Side-chain changes in a minibinder against a bacterial prolyl 4-hydroxylase domain

The target is a protein from Gammaproteobacteria that contains an Fe(2+) 2OG dioxygenase domain of the prolyl 4-hydroxylase alpha subunit type.

Target sequence: MDSIVHDYLTQAGRKVVVIDNAVPTEIGNDLYEYMQYFGQWNFDFDEDEDSDGVPFIHCFDNELIRQSSLWDLLKKPLRQHFGEAYVPYDCSVNHLRFGDNPVAHRDTYDPTKKDVTLLLYLNPSWHLNFAGETVYFDEQGEIELAVLPKFRRLGMHEGYINHAARAPSSLFKSSRYTLAIKATPEIAYYQERIHKDDKEDKAIELREAVLAERLFGHPEQTSIANKRSYA

Starting binder, 76 residues: MEELFKQYKDAEEEHLQAARRWKGAFGLWKSLIEQGAPEEEIKEAKEEVDKTKAEFYEAEKEFKKASKKLLEGYAS

A model of the two together, with the target as the first chain:
Amino acid sequence: MDSIVHDYLTQAGRKVVVIDNAVPTEIGNDLYEYMQYFGQWNFDFDEDEDSDGVPFIHCFDNELIRQSSLWDLLKKPLRQHFGEAYVPYDCSVNHLRFGDNPVAHRDTYDPTKKDVTLLLYLNPSWHLNFAGETVYFDEQGEIELAVLPKFRRLGMHEGYINHAARAPSSLFKSSRYTLAIKATPEIAYYQERIHKDDKEDKAIELREAVLAERLFGHPEQTSIANKRSYA
Amino acid sequence: MEELFKQYKDAEEEHLQAARRWKGAFGLWKSLIEQGAPEEEIKEAKEEVDKTKAEFYEAEKEFKKASKKLLEGYAS
């Protein structure tokens, strides 16, 4: 099935690209099944911190995602529409339910960075009345774009754009899953990595490696991430 | 397999709801402080924060246990 591309330029001149049918149906189905069986949900809340993000996330090892067949698929439209080679630096699945309250934020607060966030929506059969849109705000806090989380839809947005993932409505009684990959230009990534101590743990659970191999096409894929960030 | 999946989904739901109760209790406690509510109301709200926090960690433990059982069942 052919992909369908919708380009949007925000009032501030920043790009959002929405691609329907961005991955094969089998890939979408495998990712959804993976989250249903192997979701390791971490509650991202700390009483001592301002925790405004999605309340539950499943983190992936960035290196395993970078080496995956999934990334081979996703990096192509990213380069085509944003003009650079990118590498992922923050990979997770967001878990939202009716009643959750994720708030507006930017993925980077430095307007000069060329970071792009990829959102791949994983839920089969998404009805209009389930809501759960990704909403993009202008500089006055008014909504200028809303994207329904349709199955196998890829949303790509510049990291500085103010946005929020809305919770599903009460008509949707289950979990909304969105794969979220934050990516940065490869050149910037290598410059930062050269100057950092890289003691990343590469351990892989055997059981998840078997399923991850099917989903990502690499024998060393893992769903378990050791790295937690404070928001 | 179906039984393990149901147990996992039930524990997942309890985990999610416990988290929401804790976060909600925390938000109410902070709001009462900002409003200058009576000291007794603030104290009762803080007790609810502590109670829901403890309930959350128990639900998280049960979720992780159910997840492990499902993973072990799937691998066999």

The target's site runs from helical Tyr37 and Phe38 through a loop bearing Trp41, Phe43, Phe45 and Glu47. Beside these lie Phe56 and His95, on strands, and a loop containing Arg97 and Asp100. The binder met this largely aromatic surface with two helices.

All structures and binding outcomes were computed, not measured. Each trial altered the reference, meaning the best binder up to that point.

Trial 1. E12Y and A19W in the first helix were combined with L70D in the second. Glu12 had packed against and hydrogen-bonded to target Trp41, Ala19 had touched target Phe43 and Phe56, and Leu70 had rested on target Tyr37. The variant ranked far lower and was discarded. No reliable binding pose emerged. Crowding by the new rings or a charge beside the aromatic surface could have been responsible.

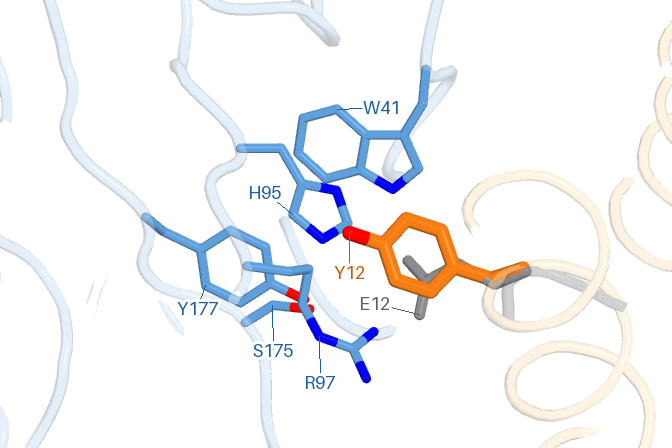
E12Y laid onto the earlier pose near target Trp41, His95 and Arg97, with the old side chain gray, the new one orange and target residues blue. In every panel, a dashed line is a polar contact in that particular model; the text follows the consensus of the predictions, so the two can differ.

Trial 2. L16K replaced a first-helix leucine that lay against target Phe56, His95 and Arg97. Predicted affinity decreased sharply, and leucine stayed. The complex could not be modelled with confidence. Lysine probably suited this spot poorly because it brought a positive charge into a hydrophobic contact next to an arginine.

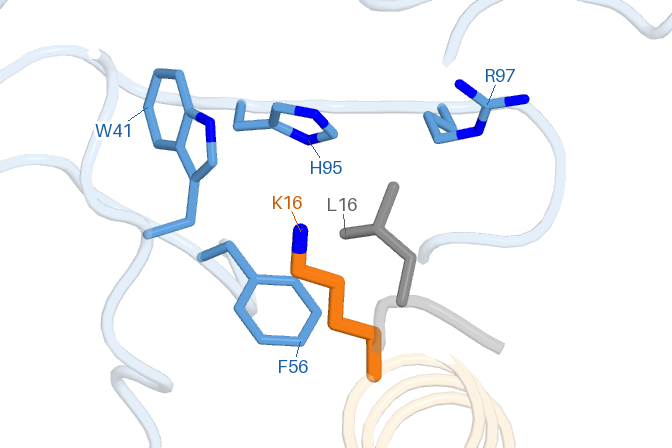
L16K with target Trp41, Phe56, His95 and Arg97.

Trial 3. L16I exchanged the same leucine, with its contacts to target Phe56, His95 and Arg97, for an isomer. This was a far better predicted binder and became the reference. Ile16 packed against target Phe56 and Arg97, so no new partner explained the gain. Its branch nearer the backbone may have fitted the surface more closely while remaining nonpolar.

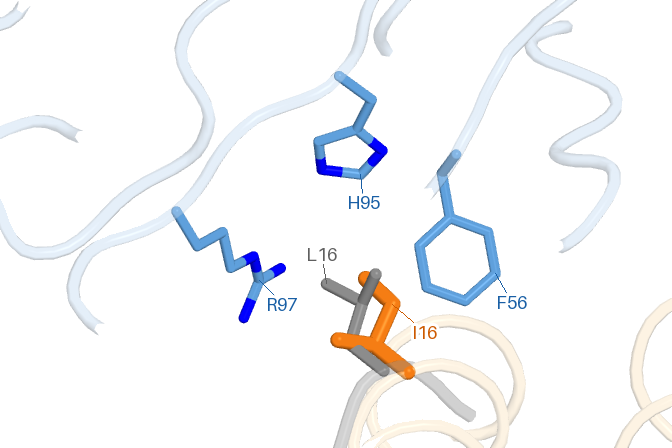
L16I with target Phe56, His95 and Arg97.

Trial 4. F63Y added a hydroxyl to a second-helix ring that packed against target Gln40 and Trp41. The calculation disfavored the change, which was dropped. Tyr63 hydrogen-bonded to the backbone of target Gly39 and Trp41 in place of that packing, and binder Ile16 lost touch with target Arg97. The new bonds apparently did not repay the loss of a close nonpolar fit.

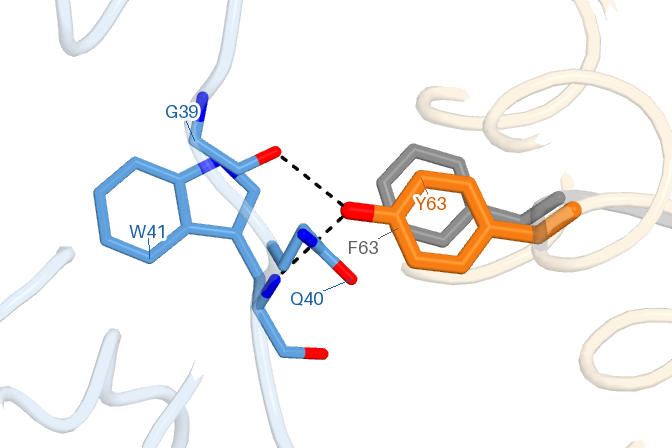
F63Y with target Gly39, Gln40 and Trp41.

Trial 5. E12L removed the glutamate that both hydrogen-bonded to and packed against target Trp41. Predicted affinity was essentially unchanged, so Glu12 remained. Leucine kept the packing without the bond, and binder His15 gained contact with target Phe56. The hydrogen bond seemed dispensable when a nonpolar side chain covered the tryptophan.

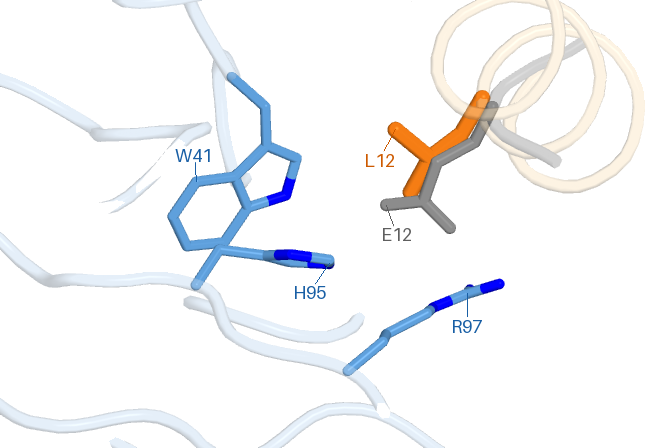
E12L with target Trp41, His95 and Arg97.

Trial 6. L70V shortened a second-helix residue that only grazed target Tyr37 in the reference. The variant ranked higher and was adopted. Val70 packed against target Phe38, as did binder Phe5, while binder Lys9 reached target Tyr37 and hydrogen-bonded to the backbone of Gln36. Binder Ile16 lost its contact with target Arg97. The smaller side chain may have let this end of the binder settle closer to the target helix.

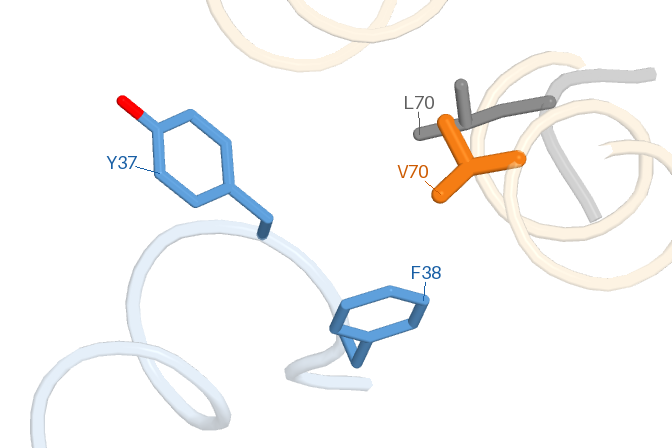
L70V with target Tyr37 and Phe38.

Trial 7. F5I, R20K and W22L all fell in the first helix. Phe5 had covered target Tyr37 and Phe38. Arg20 had formed a salt bridge with target Asp100 and a hydrogen bond to the Phe98 backbone. Trp22 had packed against target Phe43, Phe45 and Glu47, also hydrogen-bonding to the last. The combination was far inferior by the score and was rejected. Ile5 touched target Tyr37 and Tyr230, Lys20 scarcely reached its predecessor's partners, and Leu22 retained only target Phe45. The loss of broad rings and of arginine's bonds probably mattered, although their shares could not be separated.

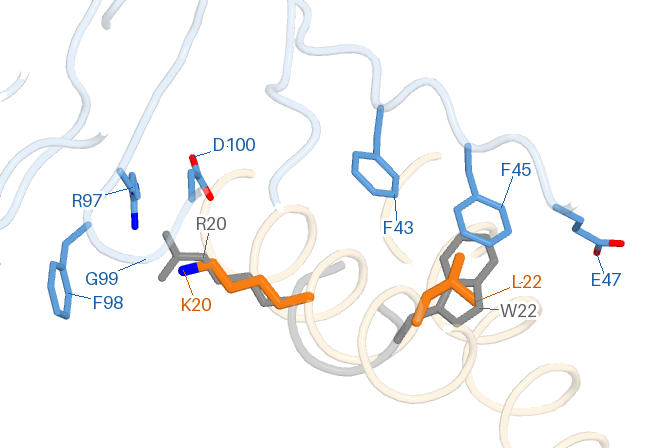
R20K and W22L with target Phe43, Phe45, Glu47, Phe98 and Asp100.

Trial 8. K9E, R20P and Y74E were made together. Lys9 had contacted target Tyr37 and the Gln36 backbone, Arg20 had bonded to target Phe98 and Asp100, and Tyr74 had lain against target Phe38. The result was a far poorer predicted binder, and the reference stood. No dependable pose was found. Proline may have disrupted the first helix, and either glutamate may have been ill suited to its aromatic neighbors.

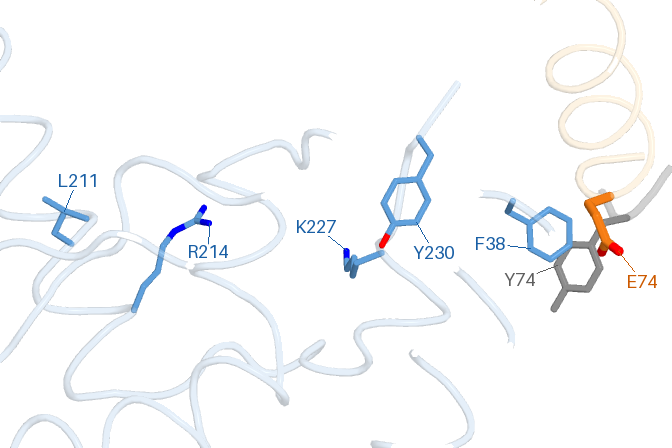
Y74E with target Phe38, Leu211, Arg214 and Tyr230.

Trial 9. H15Y in the first helix accompanied V49R and K64R in the second. His15 had only brushed target Trp41 and Phe56, Val49 had hardly reached target Glu47, and Lys64 had no consistent partner. Predicted affinity increased, and all three changes were carried forward. Tyr15 packed against target Trp41 and Phe56 and hydrogen-bonded to the backbone of Trp41 and Phe43. Arg49 formed a salt bridge with target Glu47, Arg64 bonded to target Asn42 and the Trp41 backbone, and Ile16 regained target Arg97. Each new side chain plausibly helped by engaging the loop, but none was tested alone.

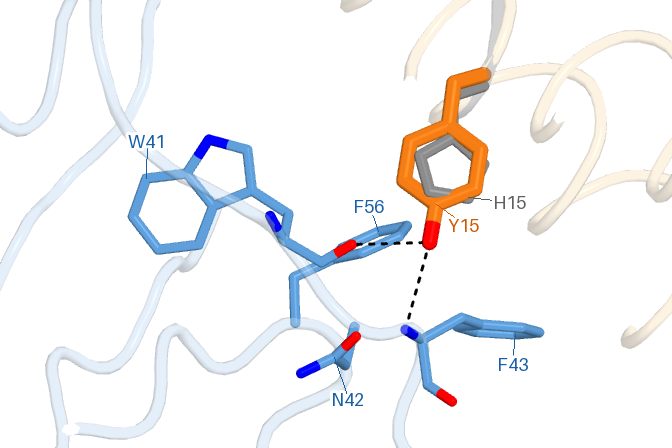
H15Y with target Trp41, Asn42, Phe43 and Phe56.

Trial 10. F63W enlarged the ring resting on target Trp41. The design ranked lower, so Phe63 was retained. Trp63 packed against target Gln40 and Trp41, but binder Arg64 lost its bond to the target's Trp41 backbone. Together with the tyrosine result, this suggested little room for anything larger than phenylalanine.

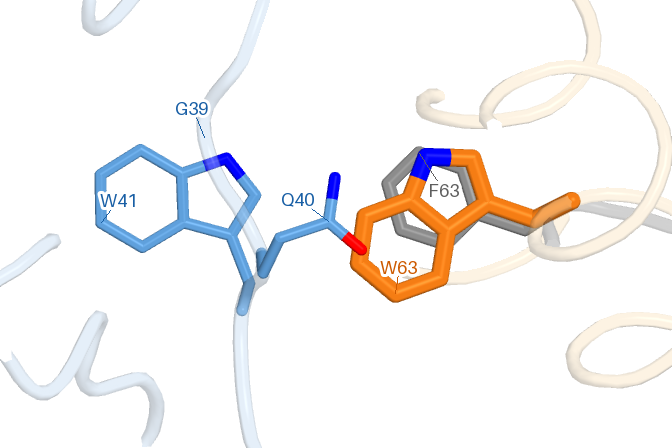
F63W with target Gly39, Gln40 and Trp41.

Trial 11. F5W, K23N and Y74I altered both helices. Phe5 had touched target Tyr37 and Phe38, Lys23 had lain across target Phe43 and Phe45, and Tyr74 had met target Phe38. The calculation strongly disfavored the set, and none was kept. Trp5 and Ile74 preserved the old partners, whereas Asn23 reached only target Phe45. Lysine's long hydrocarbon stem may have been missed, but the contacts did not readily explain so large a decline.

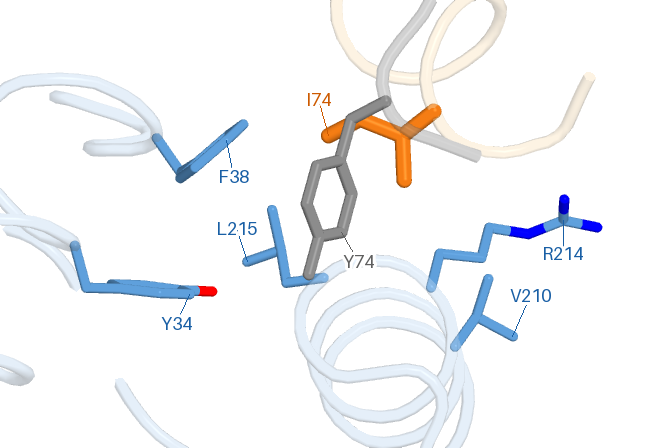
Y74I with target Tyr34, Phe38, Val210 and Arg214.

Trial 12. Y15F, F26Y and F56R changed three binder rings. Tyr15 had packed against target Trp41 and Phe56 while bonding to the loop backbone, Phe26 had touched target Phe45 and Glu47, and the binder's own Phe56 had met target Phe43. This variant was inferior by the score and was set aside. All three positions kept their packing, and Tyr26 added a bond to the target's Glu47 backbone. However, Phe15 lost the backbone bonds, and binder Trp22 and Arg49 lost their polar links to target Glu47. Those losses offered a likely explanation without singling out one change.

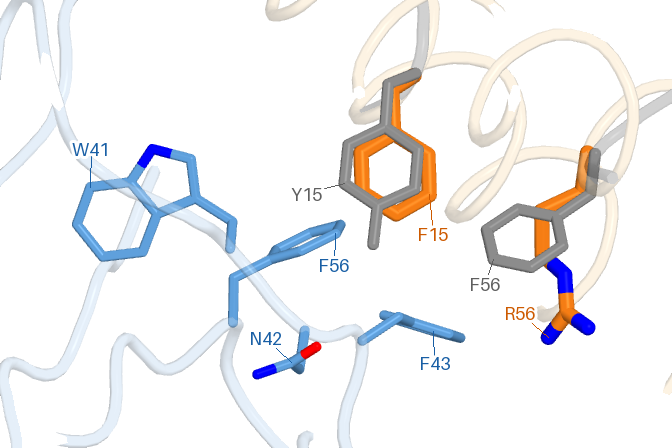
Y15F and F56R with target Trp41, Asn42, Phe43 and Phe56.

Trial 13. F56H placed a smaller, more polar ring at the second-helix position that touched target Phe43. The design ranked about level with the reference, which was kept. His56 still packed against target Phe43, suggesting that either ring could serve.

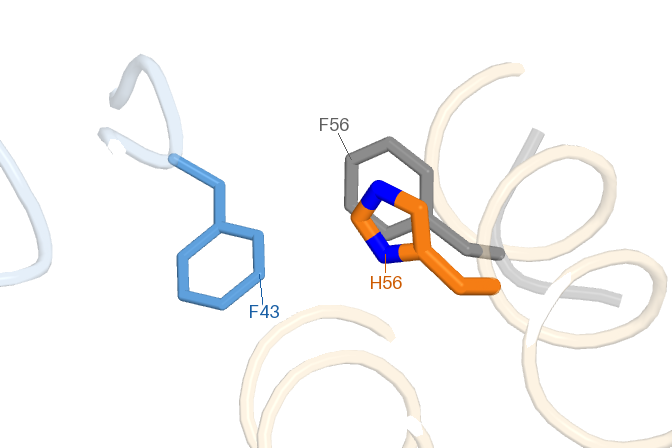
Binder change F56H with target Phe43.

Trial 14. F26S removed the first-helix ring lying against target Phe45 and Glu47. The calculation showed no clear preference, and Phe26 stayed. Serine maintained both contacts and hydrogen-bonded to target Glu47, while binder Lys30 gained packing and a backbone hydrogen bond with that glutamate. These polar interactions may have offset the missing ring.

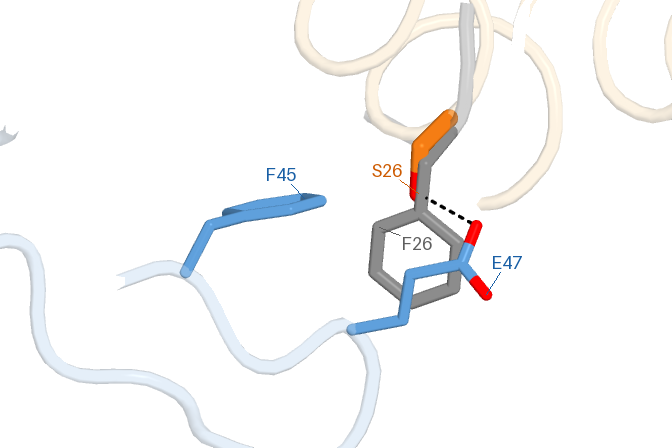
F26S with target Phe45 and Glu47.

Trial 15. I16E, F26L and L71V were introduced together. Ile16 had packed against target Phe56, His95 and Arg97, Phe26 against target Phe45 and Glu47, and Leu71 against target Phe38. Predicted affinity decreased steeply, and the variant was abandoned. It yielded no trustworthy pose. Charge at position 16 was the leading suspect, since lysine there had also been strongly disfavored and position 26 had tolerated serine, but L71V could have contributed.

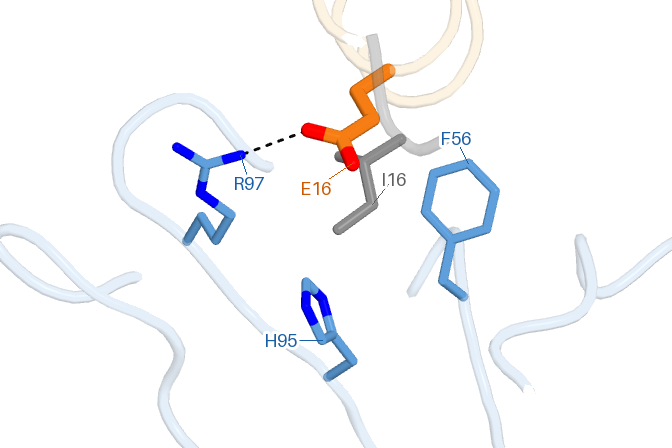
I16E with target Phe56, His95 and Arg97.

Trial 16. A19I enlarged the first-helix alanine facing target Phe43 and Phe56. The outcome was a poorer predicted binder, and alanine was retained. Ile19 additionally reached target Phe45, but binder Trp22 and Phe56 lost their packing on target Phe43, and Tyr15 lost its bond to that residue's backbone. The extra bulk probably wedged these neighbors away from the loop.

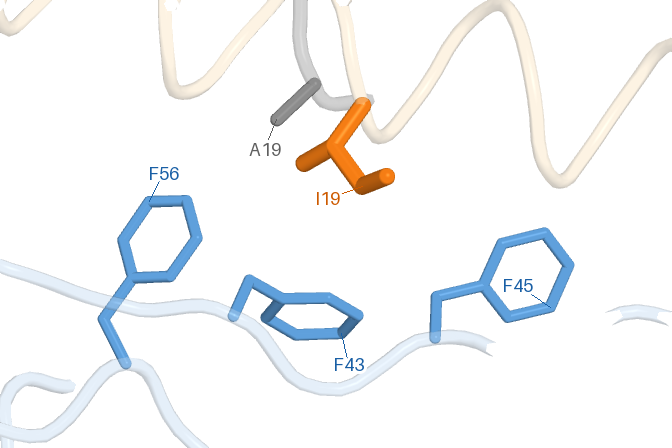
A19I with target Phe43, Phe45 and Phe56.

Trial 17. A19G removed the methyl group that touched target Phe43 and Phe56. Predicted affinity held roughly steady, leaving the reference in place. Gly19 made only marginal contact with either ring. Leaving room at this position seemed to matter more than the methyl's own packing.

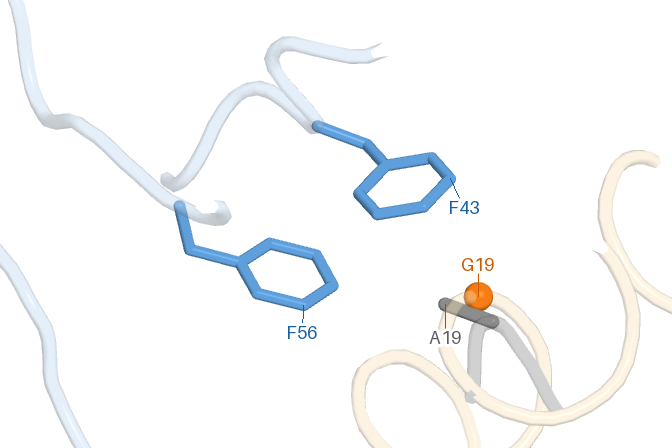
A19G with target Phe43 and Phe56.

The best design came from trial 9 and carried H15Y, L16I, V49R, K64R and L70V. It ranked far higher than the starting binder, and its interface was predicted with confidence.

Final binder: MEELFKQYKDAEEEYIQAARRWKGAFGLWKSLIEQGAPEEEIKEAKEERDKTKAEFYEAEKEFRKASKKVLEGYAS

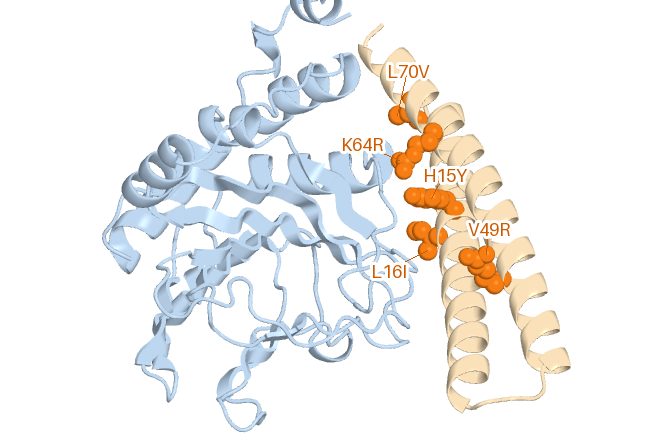
The final complex, with the target pale blue, the binder pale orange and side chains that differ from the start as orange spheres.

For this target, the predictions favored closely fitted nonpolar side chains on the aromatic surface. The clearest preferences were isoleucine at binder position 16, against target Phe56, His95 and Arg97; alanine or glycine at 19, facing target Phe43; phenylalanine at 63, on target Trp41; and valine at 70, beside target Phe38.

Binder Tyr15, Arg49 and Arg64 were favored as a group, supplying polar bonds to the target loop from Trp41 to Glu47. Evidence for keeping binder Phe5, Lys9, Leu71 and Tyr74 around the target helix, Arg20 at target Asp100, and Trp22 and Lys23 over target Phe43 and Phe45 came only from combined changes. Binder positions 12, 26 and 56 were more forgiving, accepting leucine, serine and histidine respectively.

The predictions argued against charge at binder position 16, bulk at 19 and larger rings at 63. Added contacts tended to be disfavored when they came at the expense of those made by neighboring residues.